# Mutating a minibinder against an Erwiniaceae protein

The target is the large polyvalent protein associated domain-containing protein from Erwiniaceae, or possibly one domain of it.

Target sequence: MIQRSQGRQVVSHIRKDLKIEFPGVKFSVKKQSIDSISINWTNGPTEKEVRRIIVKYSSDFVEIKYIFTDRHYSDVMKRKAVEMIIRKFGRYLDGEEITLERFNKGELYHVGQVYFRHGQGVQGEIKATLENMKE

Starting binder: MKEELKEIFEKVKEVLEKNKVPHKIFLLENKVAVFFPEEKYEEVKRLIEKLVKENPELFKKFMPEFVRSETFAGFQIIPKGGGNSGFYPVSQ

Computed backbone of the complex, before any changes:
């Protein structure tokens, strides 16, 4: 079946190139559906860096129409981002303590809303910090 | 989390179909993702925000995150404390 085989060939090519470009990073590259691919990794390169590799194969995407990328963060990396935000804004903002535990639970969206135009408070600032961090 | 996510998927799909919004919807391991026409952005945002408001227990640990670009509109229903999530259509 050529269509299924072509999709698996694209997955294999992406997996190979990510291993060459980011040799210490464990990527999960899977065909998510007949027309989509899902890519998951922890820490490692930014989502933007991974996307640049995938774009190199855009002419090879015949059947694949959607890409999903999900970068996960270890507690060590999240703690670093939280500490960076604490150094910038303090441990407390709007009477709320900024902690890794609260970030993991998604409890910081309402904190510092007047300071952040994106509307996601300290939660959003920590996420933005992580998005730009590399390993 | 999987049972909540499956119910979210079904309710989102139902809302979009009921309102005749062209869409492509995916149930992924940790999220629901939807692509839809850019011109429908404000309508879809209103519909999904209403769905979340009407189902607070179902969305207790999940939230919508909207994206709008030159080439598509979409949203994802992701864990509130989740990592970076990207989704996009491929050119061509």
């Amino acid at each position: 079946m050529i269509q299924r085989s072509q999709g698996r060939q694209v997955v294999s090519h992406i997996r190979k190139d990510l291993k060459i470009e980011f040799p210490g990073v464990k990527f999960s590259v899977k065909k998510q559906s007949i027309d989509s691919i899902s890519i998951n990794w922890t820490n490692g390169p930014t989502e933007k860096e991974v996307r640049r590799i995938i774009v190199k194969y855009s002419s090879d995407f015949v059947e694949i129409k959607y890409i999903f990328t999900d970068r996960h963060y270890s507690d060590v990396m999240k703690r670093k981002a939280v500490e960076m935000i604490i150094r910038k804004f303090g441990r407390y903002l709007d009477g709320e303590e900024i902690t890794l535990e609260r970030f993991n639970k998604g409890e910081l969206y309402h904190v510092g809303q007047v300071y952040f135009r994106h509307g996601q408070g300290v939660q959003g600032e920590i996420k933005a910090t992580l998005e730009n961090m590399k390993e | 989390m999987k049972e909540e996510l499956k119910e979210i998927f079904e309710k989102v799909k139902e809302v979009l179909e009921k309102n005749k919004v062209p869409h492509k919807i995916f149930l992924l391991e940790n999220k629901v993702a939807v692509f839809f026409p850019e011109e429908k952005y404000e309508e879809v945002k209103r519909l999904i925000e209403k769905l979340v408001k009407e189902n607070p227990e179902l969305f207790k640990k999940f939230m919508p995150e909207f994206v709008r670009s030159e080439t598509f509109a979409g949203f994802q229903i992701i864990p509130k404390g989740g990592g970076n999530s990207g989704f996009y259509p491929v050119s061509q």

Nothing here is measured in a lab: all structures are computed, and each outcome is a prediction of how well the modelled interface holds.

## Trial 1: F26->I

What does F26->I do in the binder's first strand?

Prediction: The variant is predicted to bind worse and is set aside. F26 lies against target S36, Y66 and F68, whereas isoleucine reaches only F68, probably because it lacks the ring's breadth. Binder N84 also loses its hold on target R71 and Y73.

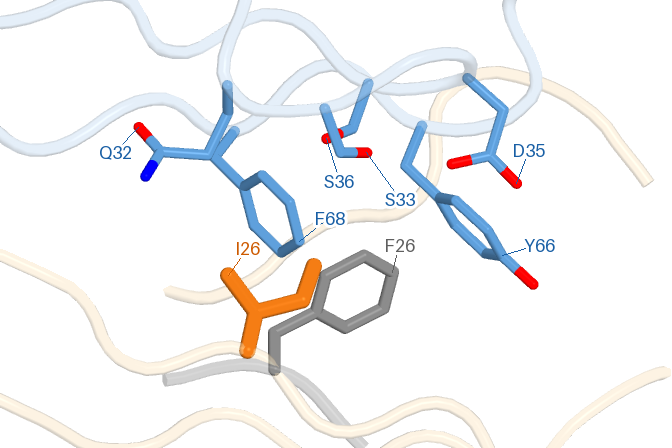
F26->I near target S36, Y66 and F68, with the old side chain gray, the new one orange and target residues blue. Throughout, dashed lines are the polar contacts of just the one model drawn; the text goes by what most predictions agree on, which may be fewer bonds.

## Trial 2: K31->R

How does K31->R fare in a binder loop?

Prediction: The predicted effect is positive, making this the best design so far. Lysine forms a salt bridge with target D70, while arginine hydrogen-bonds to the backbone of target T69. Its longer reach and extra donors may help.

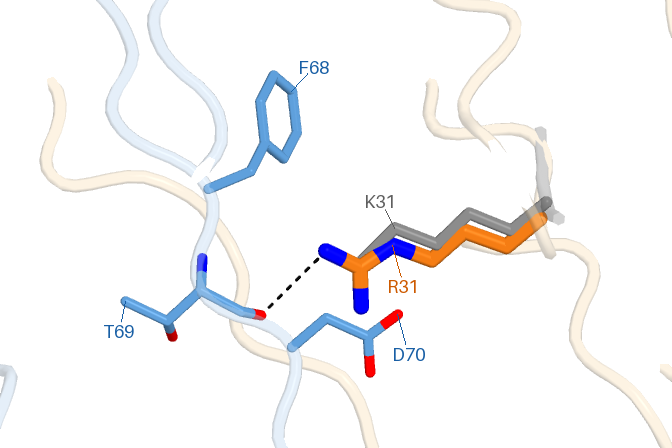
K31->R beside target T69 and D70.

## Trial 3: F26->N and G81->Q

What if the binder takes both F26->N and the loop mutation G81->Q?

Prediction: The pair is far inferior by the score and is dropped. No reliable binding arrangement emerges. Asparagine removes the ring that covers target Y66 and F68, and glutamine adds bulk where glycine skims target F103 to G106. Either could be responsible.

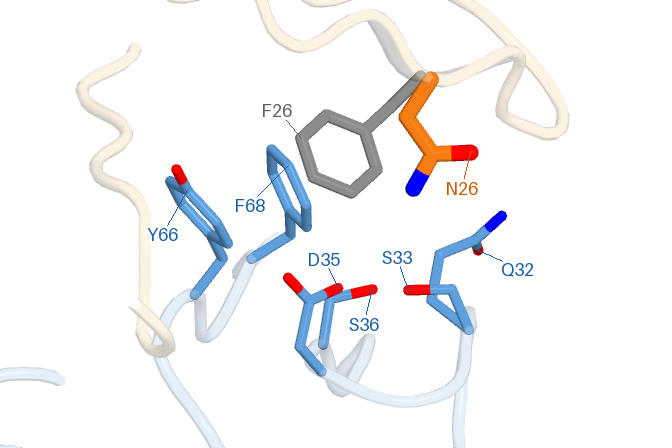
F26->N overlaid on the earlier design's pose, near target Y66 and F68.

## Trial 4: G83->S and N84->G

What comes of pairing G83->S and N84->G in that loop?

Prediction: Predicted binding is about the same, so neither is kept. Serine settles against target Y73, which glycine only grazes. Position 84 makes just glancing contact before and after, shifting from target D70 to Y73 toward K127 and E131.

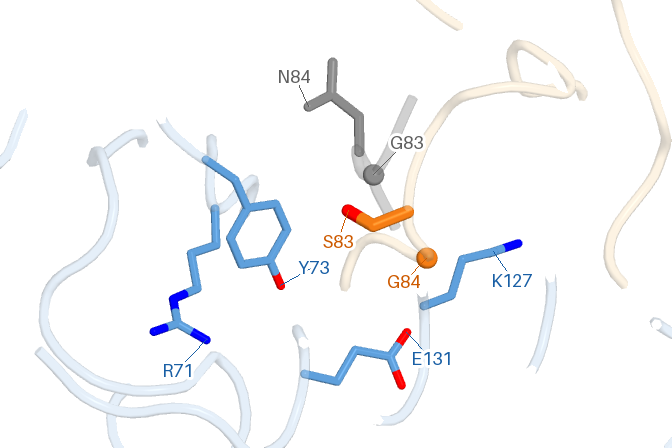
G83->S and N84->G near target Y73, K127 and E131, with the old binder overlaid on the new pose.

## Trial 5: K80->S and P89->Y

How do K80->S in the loop and P89->Y in the binder's last strand affect things?

Prediction: This variant is predicted to bind much worse and is discarded. S80 keeps the backbone hydrogen bond to target Y109, packs against it and gains a bond to target Q123. Y89 rests on target Y66, as proline does. These contacts do not explain the drop.

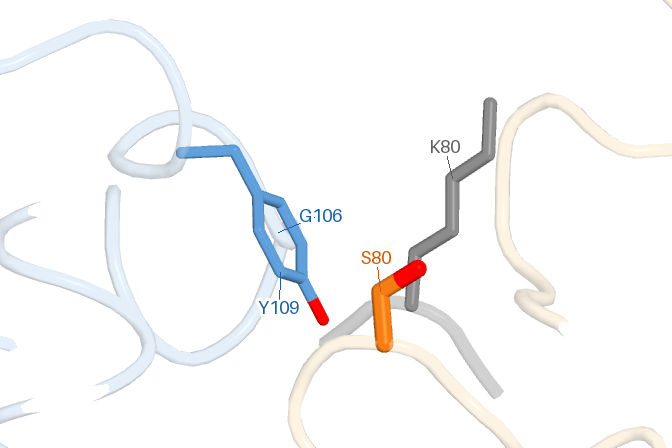
K80->S near target G106 and Y109.

## Trial 6: N84->G and F87->M

What happens when N84->G comes with F87->M in the last strand?

Prediction: The pair is superior by the score and becomes the best design so far. G84 forms a backbone-to-backbone hydrogen bond with target R71, which asparagine only brushes, and M87 takes over the packing on target F68. Glycine's flexibility may help the backbones meet, but neither mutation is tested alone.

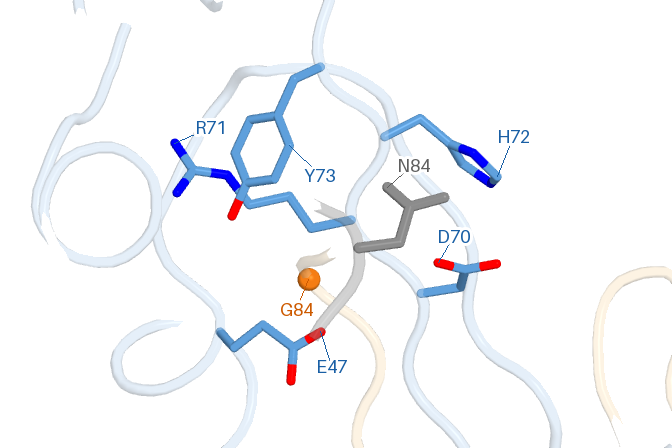
N84->G near target D70, R71 and Y73.

## Trial 7: F26->M and G81->E

How does the binder respond to F26->M with G81->E?

Prediction: The predicted effect is negative, and both are left behind. Methionine retains target Y66 and F68 but misses S36, while E81 leans on target K105. Despite some new packing elsewhere, binder N30 and R31 lose hydrogen bonds to target D70 and T69. The two mutations' effects cannot be separated.

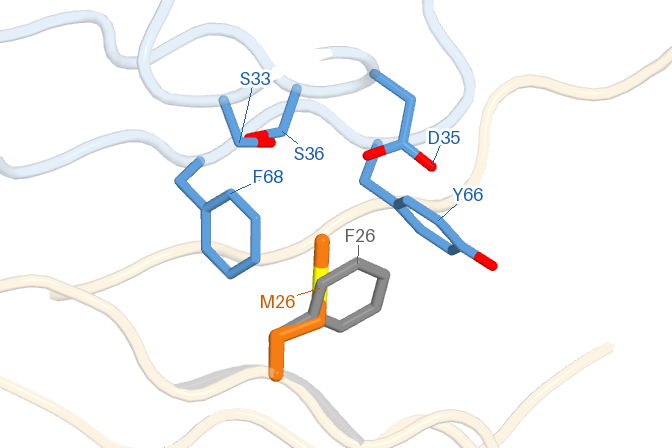
F26->M near target S36, Y66 and F68, with the old binder overlaid on the new pose.

## Trial 8: G83->S

What does the binder's G83->S do alone, now that G84 and M87 are present?

Prediction: It is predicted to bind better, giving a new best design so far. Serine nestles against target Y73 and K127, which glycine hardly reaches, plausibly filling a small gap. Trial 4 has the same S83 and G84 without a gain, so the residue at 87 seems to matter too.

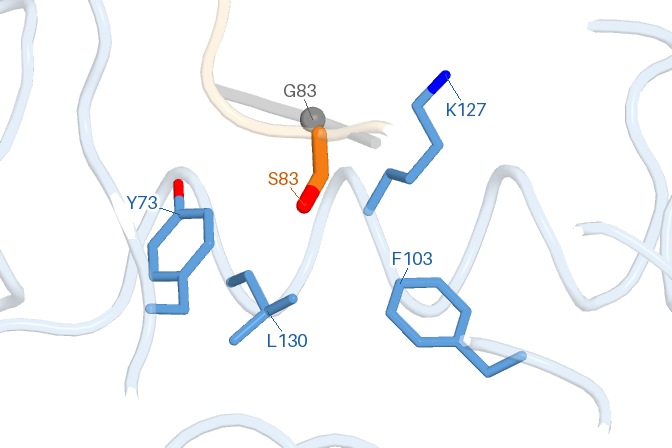
G83->S beside target Y73 and K127.

## Trial 9: F9->A and Y88->L

What follows from F9->A in the binder's first helix and Y88->L in its last strand?

Prediction: The result is inferior by the score and is not kept. Position 9 has no lasting target contact either way. Leucine preserves the backbone pairing with target I67 and the packing on R51, but trades side-chain contact with I67 for I54. Binder V90 also slips off target F61.

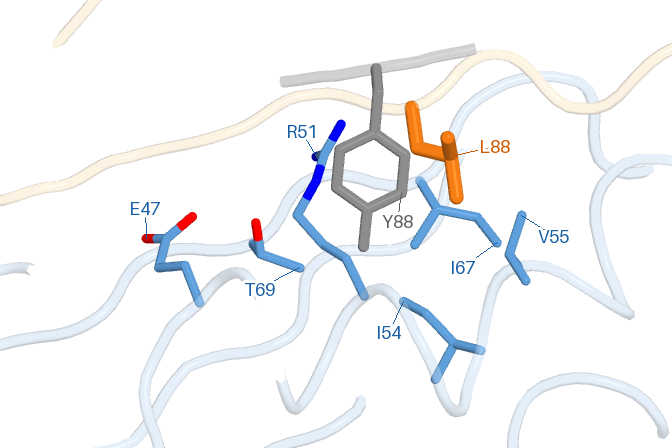
Y88->L among target R51, I54 and I67.

## Trial 10: S83->I

How does S83->I fare in the binder's loop?

Prediction: The predicted effect is neutral, so serine stays. Isoleucine adds target F103 and L130 to the packing on Y73 and K127, but binder G84 swaps its backbone bond with target R71 for one with E131. Gains and losses may cancel.

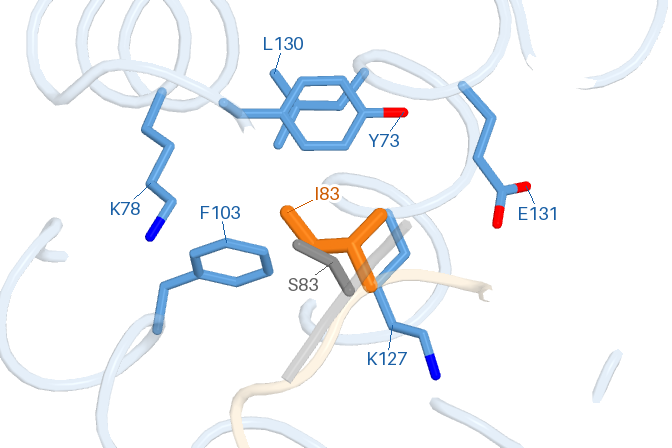
S83->I among target Y73, F103, K127 and L130.

## Trial 11: K24->W

What is the effect of K24->W in the binder's first strand?

Prediction: Tryptophan is predicted to bind worse, and lysine remains. Both lie against target Y66, but only lysine can form the salt bridge with target D35, so the charge probably matters. Binder F26 also loses touch with target S36.

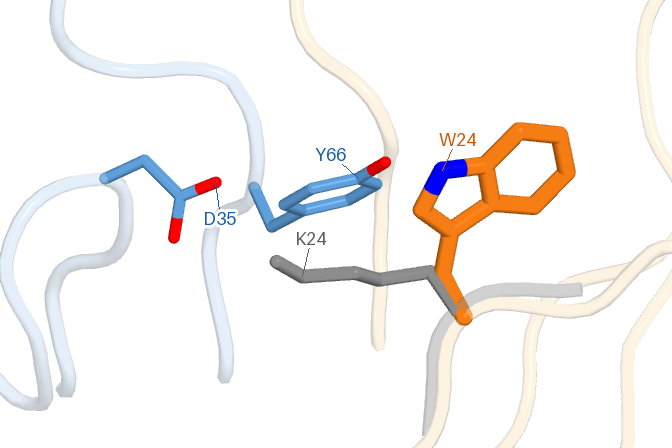
K24->W beside target D35 and Y66.

## Trial 12: Y88->L

What does the binder's Y88->L do without F9->A?

Prediction: The predicted effect is strongly negative, so tyrosine stays. Its packing on target R51 and I67 and its backbone pairing with I67 give way to a backbone bond to R51. The binder's links to target K127 and R71 also break. Together with trial 9, this suggests that the aromatic ring helps seat the strand.

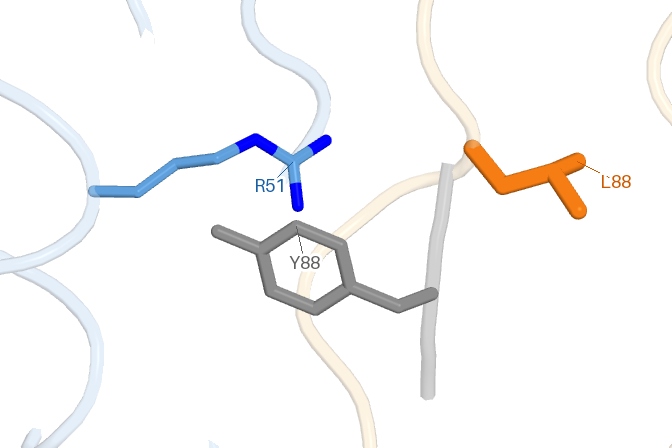
Y88->L near target R51, with the old binder overlaid on the new pose.

## Trial 13: S85->H

What changes with S85->H in the binder's last strand?

Prediction: The two designs are roughly level by the score, and serine is retained. Histidine gives up the hydrogen bond to target D70 and only skims T69 and D70. New contacts between binder Q92 and target V62 may compensate.

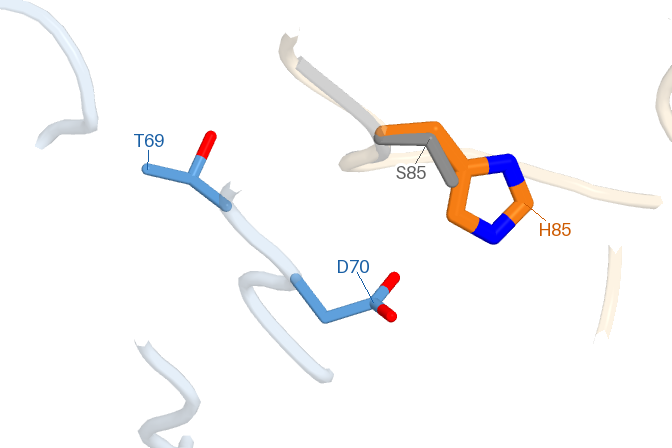
S85->H near target T69 and D70.

## Trial 14: K24->I and F35->Y

How do K24->I and F35->Y act in the binder's first and second strands?

Prediction: Together they are predicted to bind far worse and are dropped. I24 loses the salt bridge with target D35 and scarcely meets Y66. Y35 only grazes target F68, whereas phenylalanine sits against Y66 and F68. Lost charge, an added hydroxyl at a greasy surface, or both could be the cause.

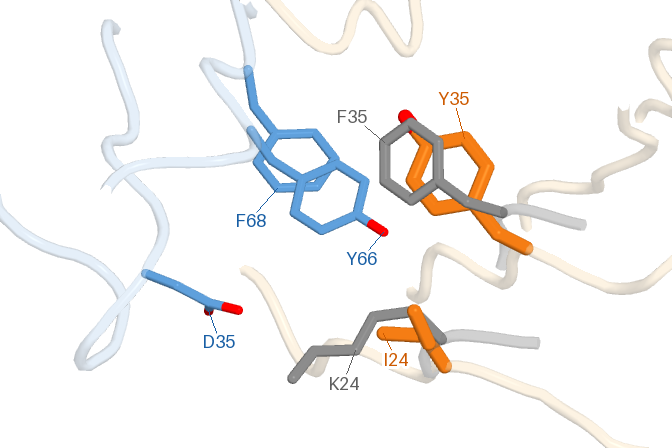
K24->I and F35->Y near target D35, Y66 and F68.

## Trial 15: E65->P

What about E65->P in the binder's third strand?

Prediction: Proline is inferior by the score and is not adopted. Glutamate's salt bridge with target K127 disappears, as does binder S83's contact with that lysine. Proline also lacks a backbone NH, so it may disturb the strand as well as removing the charge.

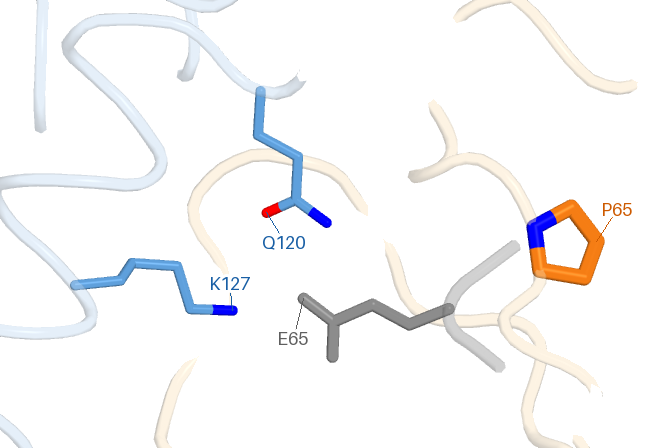
E65->P near target Q120 and K127.

## Trial 16: M63->S

What does M63->S do in the same strand?

Prediction: The predicted effect is negative, so methionine stays. Serine replaces packing on target Y109 with a hydrogen bond, and binder K80 loses its backbone bond to that tyrosine. A long nonpolar side chain seems to suit the ring better.

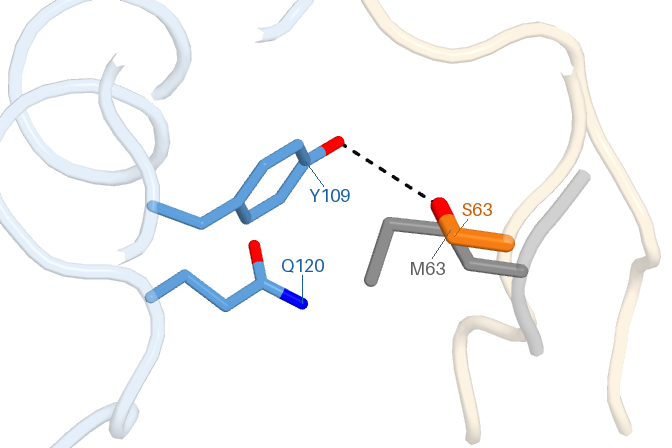
M63->S near target Y109 and Q120.

## Trial 17: S83->Q

How does the binder's loop take S83->Q?

Prediction: The variant is predicted to bind worse and is set aside. Glutamine hydrogen-bonds to target H72 but abandons serine's packing on Y73 and K127. Serine and isoleucine both keep that packing, so it appears worth more than the new bond.

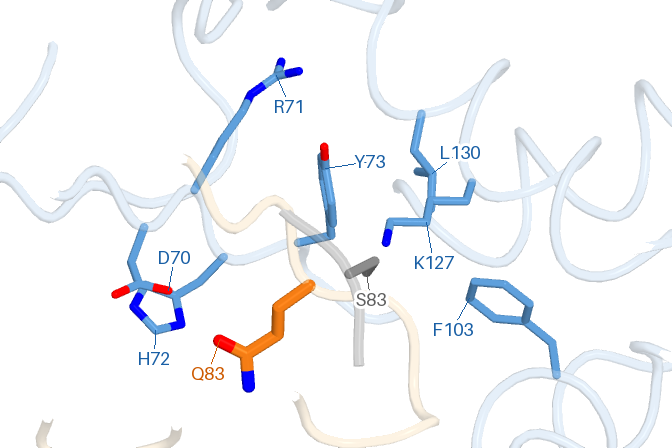
S83->Q near target H72, Y73 and K127.

## Trial 18: F35->W and P89->G

What results from F35->W and P89->G in the binder's second and last strands?

Prediction: The pair is greatly inferior by the score and is not kept. W35 still covers target Y66 and F68, position 89 remains in only faint contact, and binder V90 loses target F61. Such modest changes hardly explain the drop, though tryptophan's bulk or glycine's flexibility might contribute.

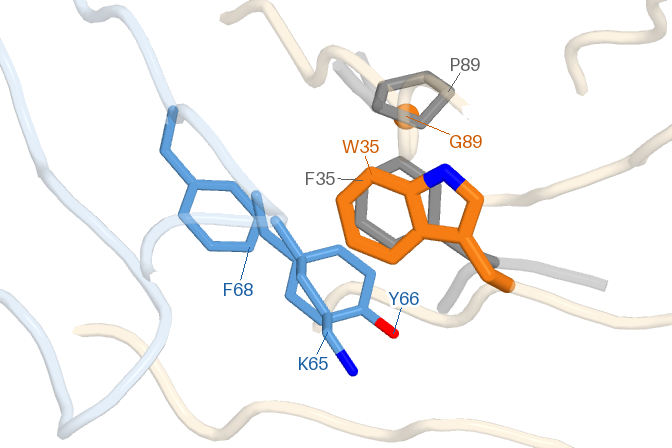
F35->W and P89->G near target K65, Y66 and F68.

## Trial 19: F26->H

What does F26->H do in the binder's first strand?

Prediction: Histidine is predicted to bind worse, so phenylalanine remains. The smaller, more polar ring keeps target Y66 and F68 but misses S36, suggesting that this site needs both breadth and nonpolar character.

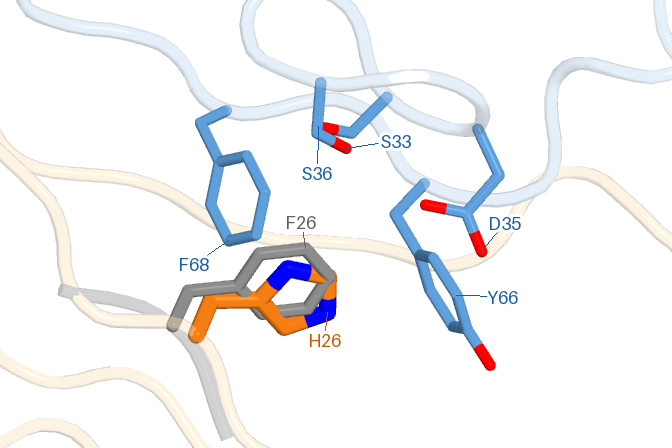
F26->H near target S36, Y66 and F68.

## The final design

The best design overall comes from trial 8 and carries K31->R, G83->S, N84->G and F87->M. It is predicted to bind far better than the starting binder, with a confidently modelled interface.

Final sequence: MKEELKEIFEKVKEVLEKNKVPHKIFLLENRVAVFFPEEKYEEVKRLIEKLVKENPELFKKFMPEFVRSETFAGFQIIPKGGSGSGMYPVSQ

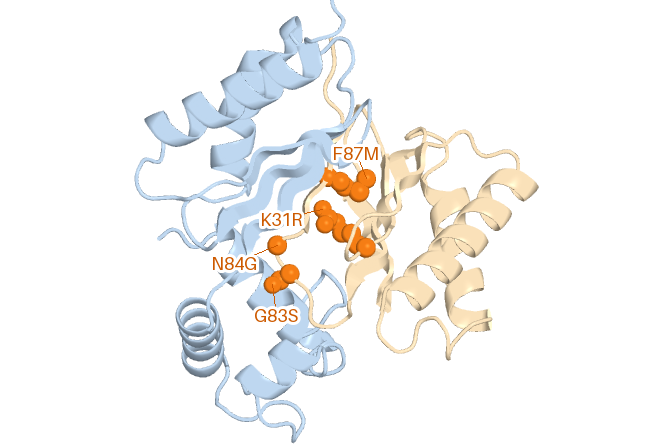
The final complex, with the target pale blue, the binder pale orange and the changed side chains as orange spheres.

## What does this target want from a binder?

The predictions favor a binder whose residues 84 to 90 pair backbone to backbone with target R71, T69, I67 and K65. Along this stretch they favor aromatic Y88 against target R51 and I67, with V90 against F61. Binder F26, L28, A33, F35 and M87 form a nonpolar cover over target F68, with F26 and F35 also reaching Y66.

Around that core, they favor complementary charges: binder K24 for target D35, E65 for K127, and R31, which in the final model engages both D70 and the T69 backbone. Target Y109 suits the binder's nonpolar M63. In the binder's loop, serine or isoleucine at 83 fits against target Y73 and K127, and G84 is favored together with M87.

They disfavor replacing binder F26 or Y88, removing the charge at 24 or 65, and trading packing for a hydrogen bond at 63 or 83. Changes at binder 35, 80, 81 and 89 call for caution, though they are tested only in pairs. Extra contacts alone do not ensure better predicted binding.